The target, a NIF system FeS cluster assembly NifU C-terminal domain-containing protein from the Terrabacteria group (possibly one domain of it), had the sequence: MLLGMFEEPRIHRVEVSFVGTPPARRVERASGVSEVVIEGSTLRCLVCGSFQPFIEALGGHEVVDLTSVPVLSPARRTSPPVPRSGGDDDT

The starting design, a 91-residue minibinder, had the sequence: PLLFLSIREIYLLIQYYLNEMGVDESEAEISIKAYRPRERERRRRGGVLIIINIIFEDPNGTRVEIEIIIYEDGTIRVRIFRRYRRRRRNQ

Folding the sequences together gives this model.
Amino acid sequence: MLLGMFEEPRIHRVEVSFVGTPPARRVERASGVSEVVIEGSTLRCLVCGSFQPFIEALGGHEVVDLTSVPVLSPARRTSPPVPRSGGDDDT
Amino acid sequence: PLLFLSIREIYLLIQYYLNEMGVDESEAEISIKAYRPRERERRRRGGVLIIINIIFEDPNGTRVEIEIIIYEDGTIRVRIFRRYRRRRRNQ
Repeated sequence: MLLGMFEEPRIHRVEVSFVGTPPARRVERASGVSEVVIEGSTLRCLVCGSFQPFIEALGGHEVVDLTSVPVLSPARRTSPPVPRSGGDDDT
Repeated sequence: PLLFLSIREIYLLIQYYLNEMGVDESEAEISIKAYRPRERERRRRGGVLIIINIIFEDPNGTRVEIEIIIYEDGTIRVRIFRRYRRRRRNQ
């Protein structure tokens, strides 16, 4: 039938390491963010949709390390048009 | 001089390259590593500050990796690698 309601949102598992205390409250309030966990100077969460609200929540904090990995099979993407070929290594 | 990019500026840089490749941010794996200036690392690597990796899969199943290296003097080097990866065996 109409399947737009069942479209899986794009969800990423995100882990961020900070210099100092992670901004847990600001991150928890950011749109699309859920399942926030703090372990020392590391924050883990899920980000659904745009990263912009999450990135804004990190404002004013120093990030040492950030990784973002799709939670479900990445083969489910809305297909991008084409990659631009830049060759192999480039400076 | 110590040049430092906020996480917001790094995000904009990542967005720029994703847009150039026609890839949505939700389809990419992202890694950011910020290095503290160290004398030994300066000697070896010319003062690398930040390494950004953006990984996604094109429509043909080719793994594309974009490596962005930002140096203390503000130099930015970008390398693009294309590698085929096993992912088919999901039952």

The site combined an exposed strand edge with a hydrophobic patch. The binder's first strand paired with the target's, its Ile30, Ile32 and Ala34 making backbone hydrogen bonds to Ser68, Leu66 and Val64, respectively. From the binder's helix, Ile7 rested on target Leu58 and Val63, and Tyr11 on Phe51, Gln52 and Ile55. In an intervening binder loop, Glu25 touched Phe51, and Ser26 touched Arg10 and His12. All structures and binding effects described here were computed, not measured. Each mutant was built from, and compared with, the best design so far, termed the reference.

The E27K/I30V/A34D/I80T mutant was predicted to engage the target far less strongly than the reference. It had no reliable pose. Binder Asp34 placed a charge where alanine had met target Val64, and Lys27 brought positive charge near the target's Arg10 and Arg77. Either could have been unfavorable, but the four edits could not be separated.

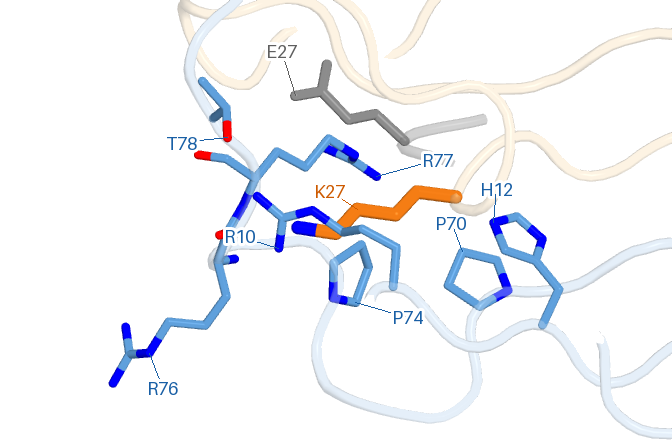
E27K on the earlier pose near target Arg10, His12 and Arg77, with the old side chain gray, the new one orange and target residues blue. Throughout, dashed lines are the polar contacts of just the one model drawn; a bond that most other predictions lack is treated as absent in the text.

E57Y/R82E was likely on par with the reference in predicted binding. Binder Glu57 had only grazed target Arg77, whereas the tyrosine lay against Arg76 in a shifted pose, and position 82 stayed clear of the target. The added peripheral contact brought no evident benefit.

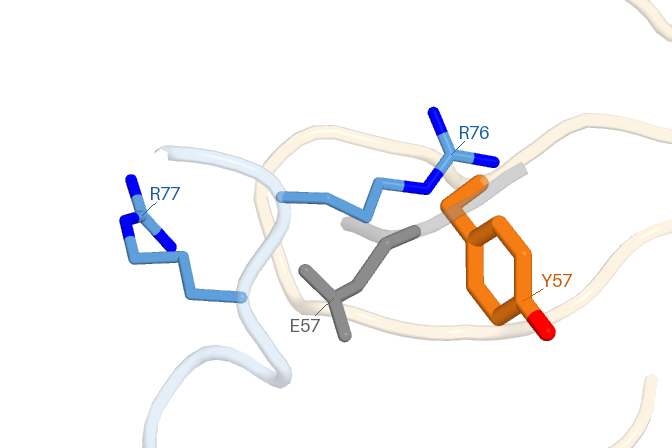
E57Y beside target Arg76 and Arg77.

F4Y/M21Y was modelled to bind much less tightly. Neither position held a steady contact before or after, yet the pose moved and binder Ile7 lost target Val63. The effect was presumably indirect, perhaps through the seating of the helix.

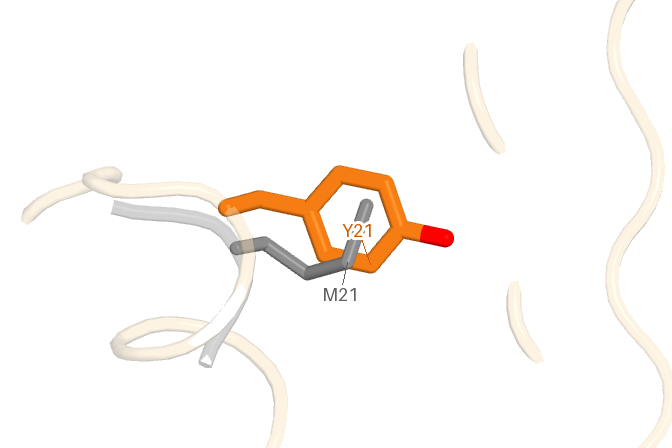
M21Y, with the old binder laid onto the new pose and no target residue close enough to draw.

Given E29P/I32F/R77S/R82K, binding was expected to be greatly diminished. No dependable complex emerged. Two edits fell in the pairing strand, where Glu29 had touched target Val69 and Ile32 had touched Leu66. Proline distorts strands and phenylalanine may have been too bulky, although neither was tested alone.

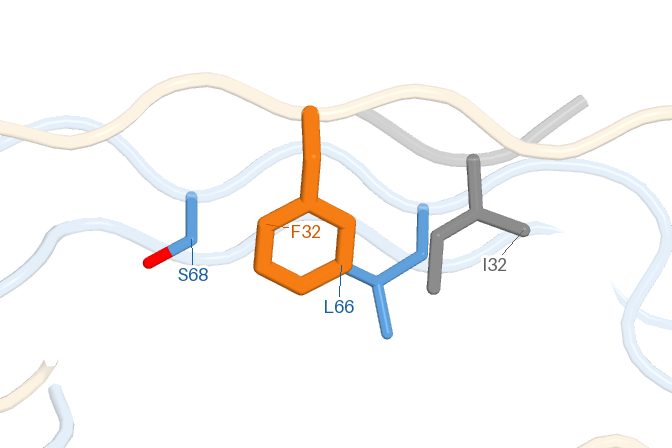
I32F on the earlier pose, with target Leu66 and Ser68.

F4L/A28M/I32L/R79D engaged the target less strongly in the prediction. The pose shifted, and binder Met28 gained a backbone hydrogen bond to target His12. Leu32 kept its backbone bond to target Leu66 but lost the side-chain packing, suggesting that isoleucine's branched shape fitted better there.

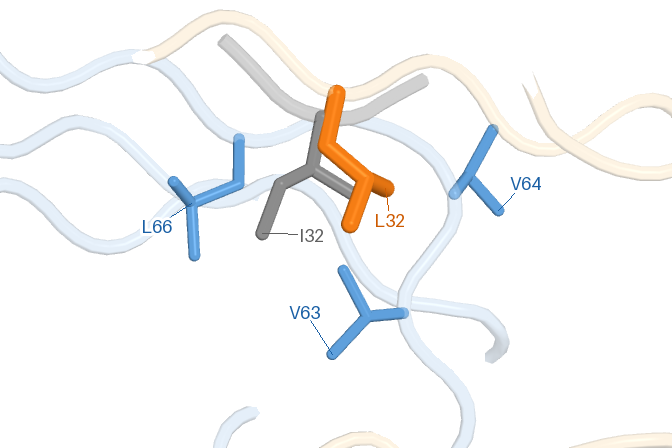
I32L near target Val63, Val64 and Leu66, with the old binder laid onto the new pose.

Y11A/I30D was computed to be a far looser binder. Its placement on the target was uncertain. Alanine removed the ring that had covered target Phe51, Gln52 and Ile55, while aspartate put a charged, poor strand former opposite Ser68. Both were plausible causes.

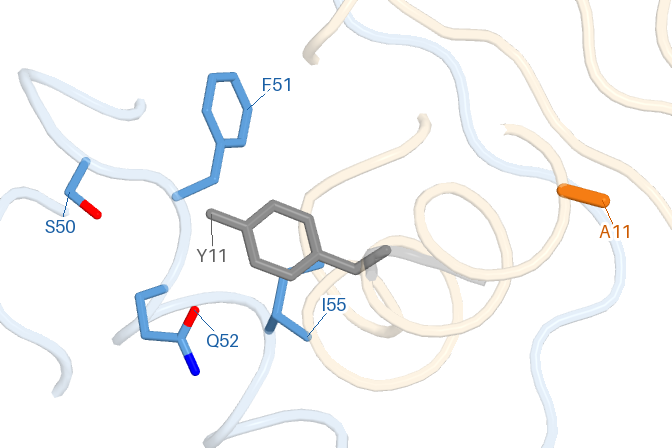
Y11A on the earlier pose, facing target Phe51, Gln52 and Ile55.

L3F/M21F/K33R/R77L was predicted to bind less tightly than the reference. Binder Arg33 preserved the lysine's salt bridge to target Asp65 but not its packing, and the other edited positions made no steady contact. Binder Ile7 again lost Val63, as in the earlier mutant with an aromatic residue at 21, hinting that a ring there disturbed the helix.

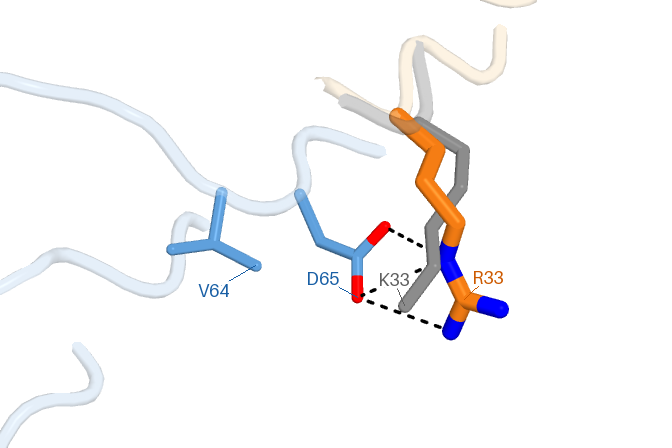
K33R beside target Val64 and Asp65.

With I7S/S31D, the expected binding fell sharply. The binder could not be placed with confidence. Serine was probably too small and polar to replace Ile7 against target Leu58 and Val63, though Asp31, at a position that had only brushed Leu66 and Thr67, may also have weakened the strand.

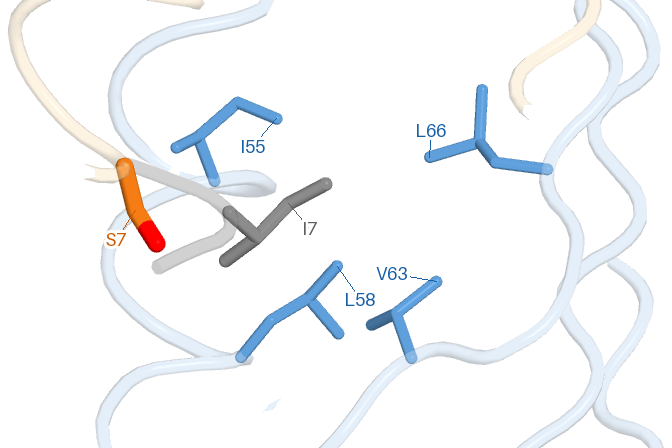
I7S on the earlier pose, among target Ile55, Leu58, Val63 and Leu66.

E29D/E57N/D58N/R77D gave much weaker predicted engagement. No trustworthy pose was found. Of these binder residues, only Glu29 had made a firm contact, with target Val69. Aspartate is shorter and less suited to a strand, but changes to the binder's own fold could equally have been responsible.

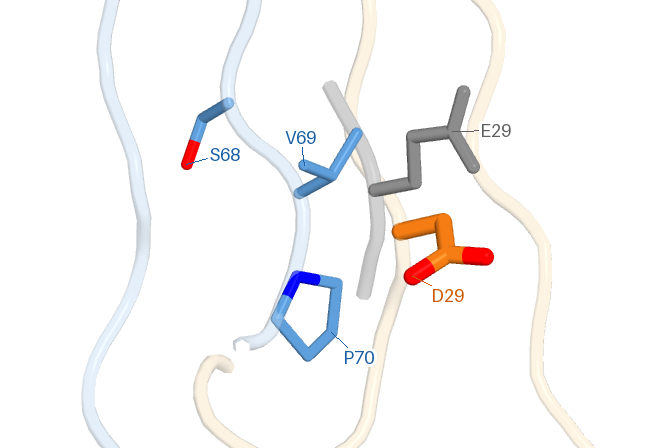
E29D near target Ser68, Val69 and Pro70.

Y11R/D58S was likely far looser than the computed reference. It too lacked a credible pose. Since binder Asp58 had made no steady contact, the simpler inference was that a flexible, charged arginine could not stand in for the aromatic ring on target Phe51 and Ile55.

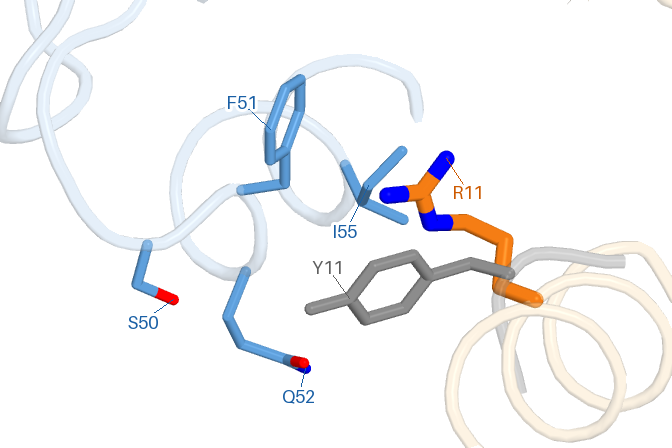
Y11R on the earlier pose, facing target Phe51, Gln52 and Ile55.

G22W/V23N was modelled to bind far less tightly. The complex was poorly defined, although neither loop residue had held the target, so contacts offered no explanation. The turn after the binder's helix may have needed glycine's flexibility.

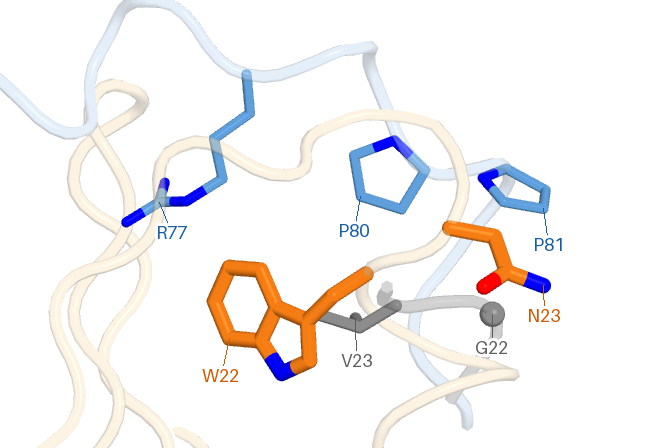
G22W/V23N on the earlier pose, with target Arg77, Pro80 and Pro81.

Given A34R/I69R, binding was expected to improve, and this mutant became the reference. In a shifted pose, binder Arg34 retained the backbone pairing with target Val64 and added a hydrogen bond to the backbone of Val63. Binder position 69 remained out of contact. The new bond may have helped, but its contribution was not isolated.

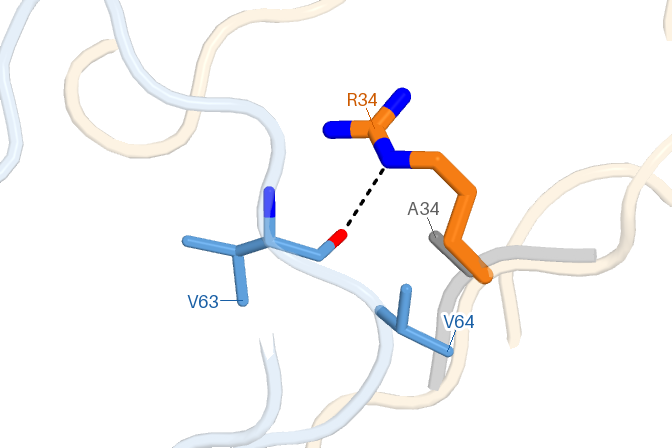
A34R beside target Val63 and Val64, with the old binder laid onto the new pose.

I7G/E25I/E27K/A28L was predicted to engage the target far less strongly than the new reference. No convincing pose remained. Glycine removed the side chain that had lain on target Ile55, Leu58 and Val63. Isoleucine could not reproduce Glu25's hydrogen bond to the Phe51 backbone, and Lys27 reversed a charge that had come to pair with target Arg10.

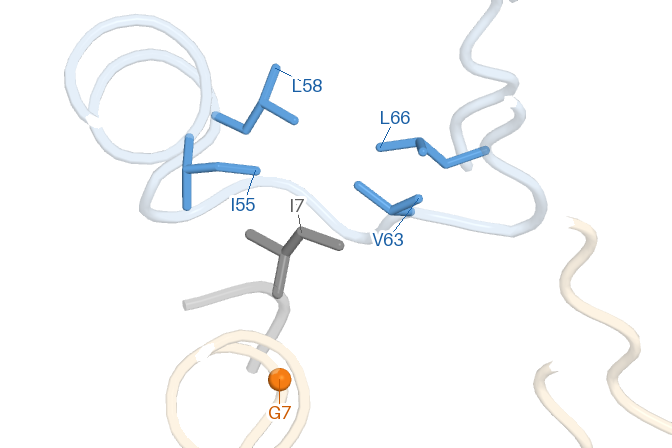
I7G on the earlier pose, among target Ile55, Leu58, Val63 and Leu66.

E25K/S31M/I32L/R34Y was also a much looser binder by prediction. It adopted a different pose in which none of the edited residues steadily touched the target. Their contacts with target Phe51, Val63, Val64 and Leu66 were all lost, possibly because the loop and the pairing strand had been disturbed together.

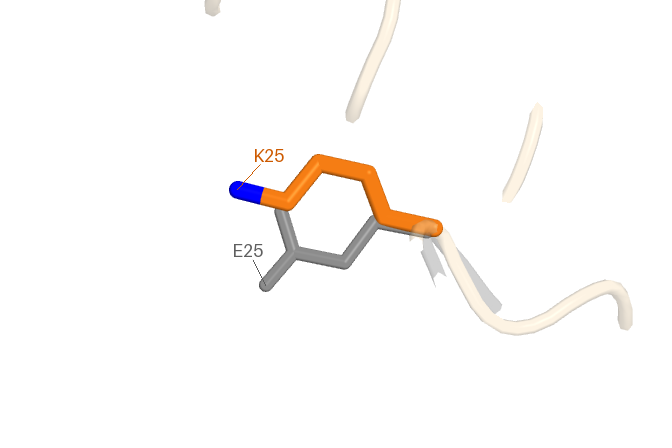
E25K, with the old binder laid onto the new pose and no target residue close enough to draw.

F4R/I30L/L49S/R77A was computed to bind more tightly and was carried forward as the reference. Binder Arg4 formed a salt bridge with target Glu62, where phenylalanine had made no steady contact. Leu30 kept the backbone bond to Ser68, and Ser49 and Ala77 lay off the interface. The salt bridge was the visible gain, though any of the four edits could have contributed.

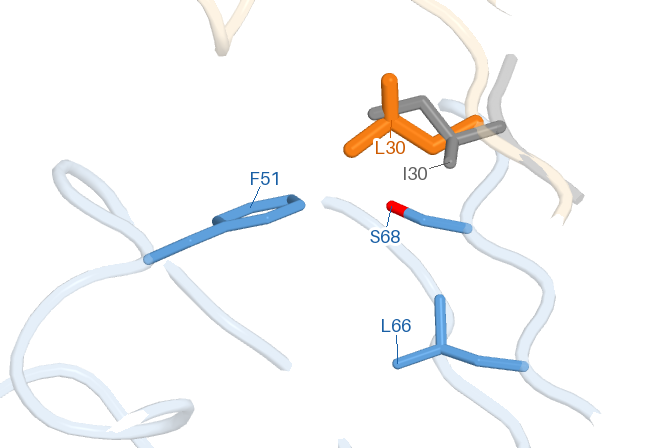
I30L near target Phe51, Leu66 and Ser68.

For L30D/S31H, greatly diminished binding was expected. The pose became unreliable, as it had with the earlier aspartate at binder position 30. Although the bond to target Ser68 used only the backbone, a hydrophobic side chain near Phe51 and Leu66 seemed to matter, with the caveat that histidine was introduced alongside.

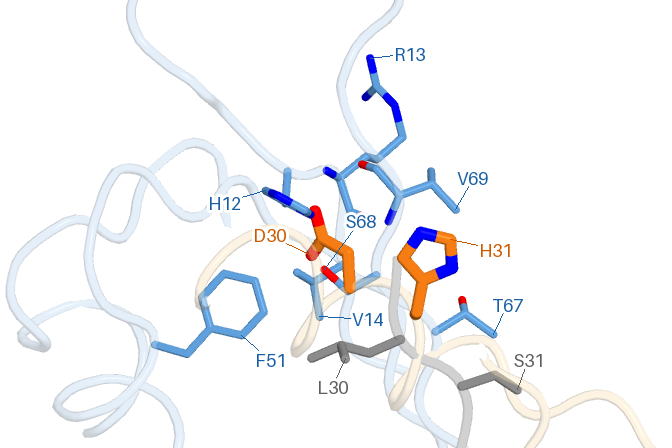
L30D/S31H on the earlier pose, near target His12, Phe51, Thr67 and Ser68.

R8V/Y11W/A28S/R36Y engaged the target about as strongly as the reference in the prediction, and was not retained. Binder Val8 traded a salt bridge with target Glu56 for packing on Ile55. Trp11 still covered Phe51 and Ile55 and hydrogen-bonded to Gln52, consistent with a preference for a large ring. As the pose shifted, binder Tyr36 reached Glu62 and Val64, and Glu25 gained a backbone bond to His12. Gains and losses may have cancelled.

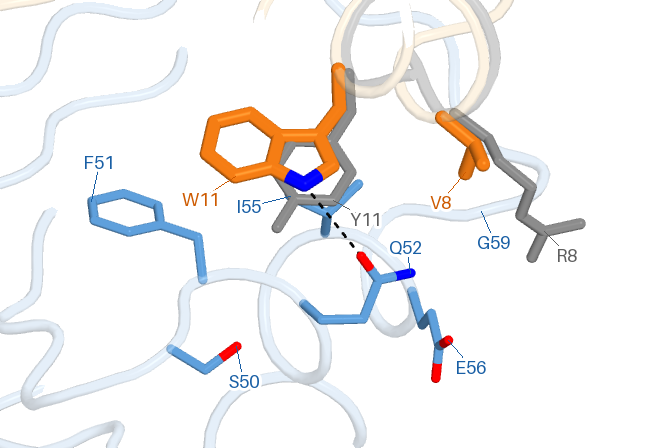
Y11W and R8V against target Phe51, Gln52, Ile55 and Glu56.

L18Y/R34V was predicted to be tighter and replaced the reference. Binder Val34 gave up the hydrogen bond to target Val63 but kept both pairing and packing with Val64, while Tyr18 made no steady contact. The pose shifted, and binder Glu25 exchanged its bond to the Phe51 backbone for a backbone bond to His12. Binder Arg4 lost Glu62, and Tyr11 no longer packed on Gln52. These polar contacts of Arg4 and Arg34 were thus dispensable, and valine's preference for strands may have outweighed them.

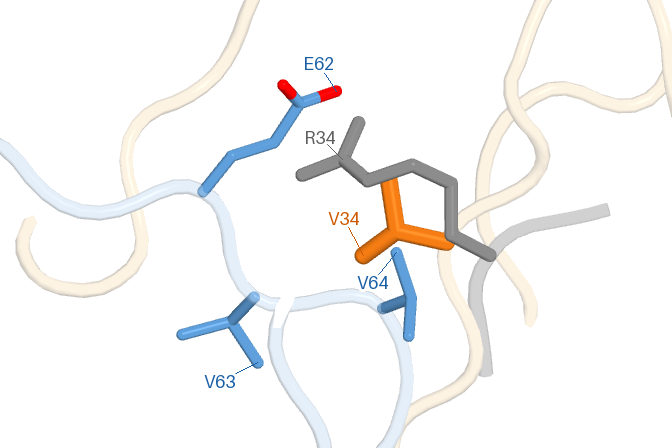
R34V beside target Glu62, Val63 and Val64.

This mutant was the best design overall, with a confidently modelled interface and far stronger predicted binding than the start. It carried F4R/L18Y/I30L/A34V/L49S/I69R/R77A, giving the sequence: PLLRLSIREIYLLIQYYYNEMGVDESEAELSIKVYRPRERERRRRGGVSIIINIIFEDPNGTRVEIEIRIYEDGTIAVRIFRRYRRRRRNQ

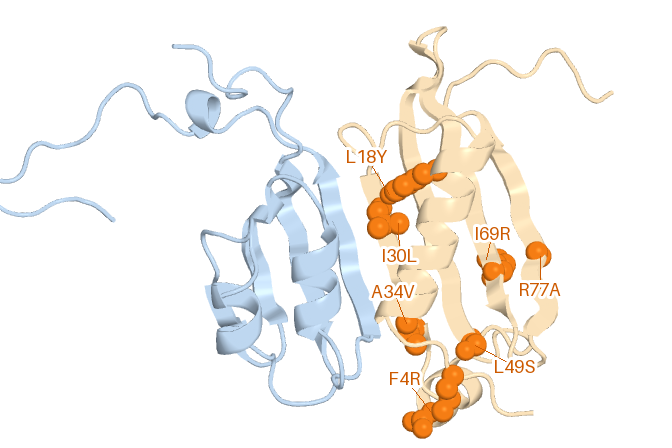
The final complex, with the target pale blue, the binder pale orange and side chains that differ from the start as orange spheres.

The predictions favored a binder that paired a strand with target Val64, Leu66 and Ser68 while covering the neighboring hydrophobic patch with a helix. On the binder's strand, they favored a hydrophobic residue such as leucine at 30, isoleucine at 32, and valine at 34, where arginine was also accepted. On its helix, they favored a bulky aliphatic side chain at 7 for target Leu58 and Val63, and a large aromatic at 11 for Phe51 and Ile55. Binder Glu25, Ser26, Glu29 and Arg36 completed the rim, against target His12 and Phe51, Arg10, Val69 and Val19, respectively.

Most of these preferences were inferred from combined edits. With that reservation, the predictions argued against aspartate or proline in the pairing strand, replacing Ile32, small or charged residues at 7 and 11, aromatics at 21, and lysine at 25 or 27. They also favored leaving the turn at Gly22 intact, and gave no consistent reward for extra peripheral contacts.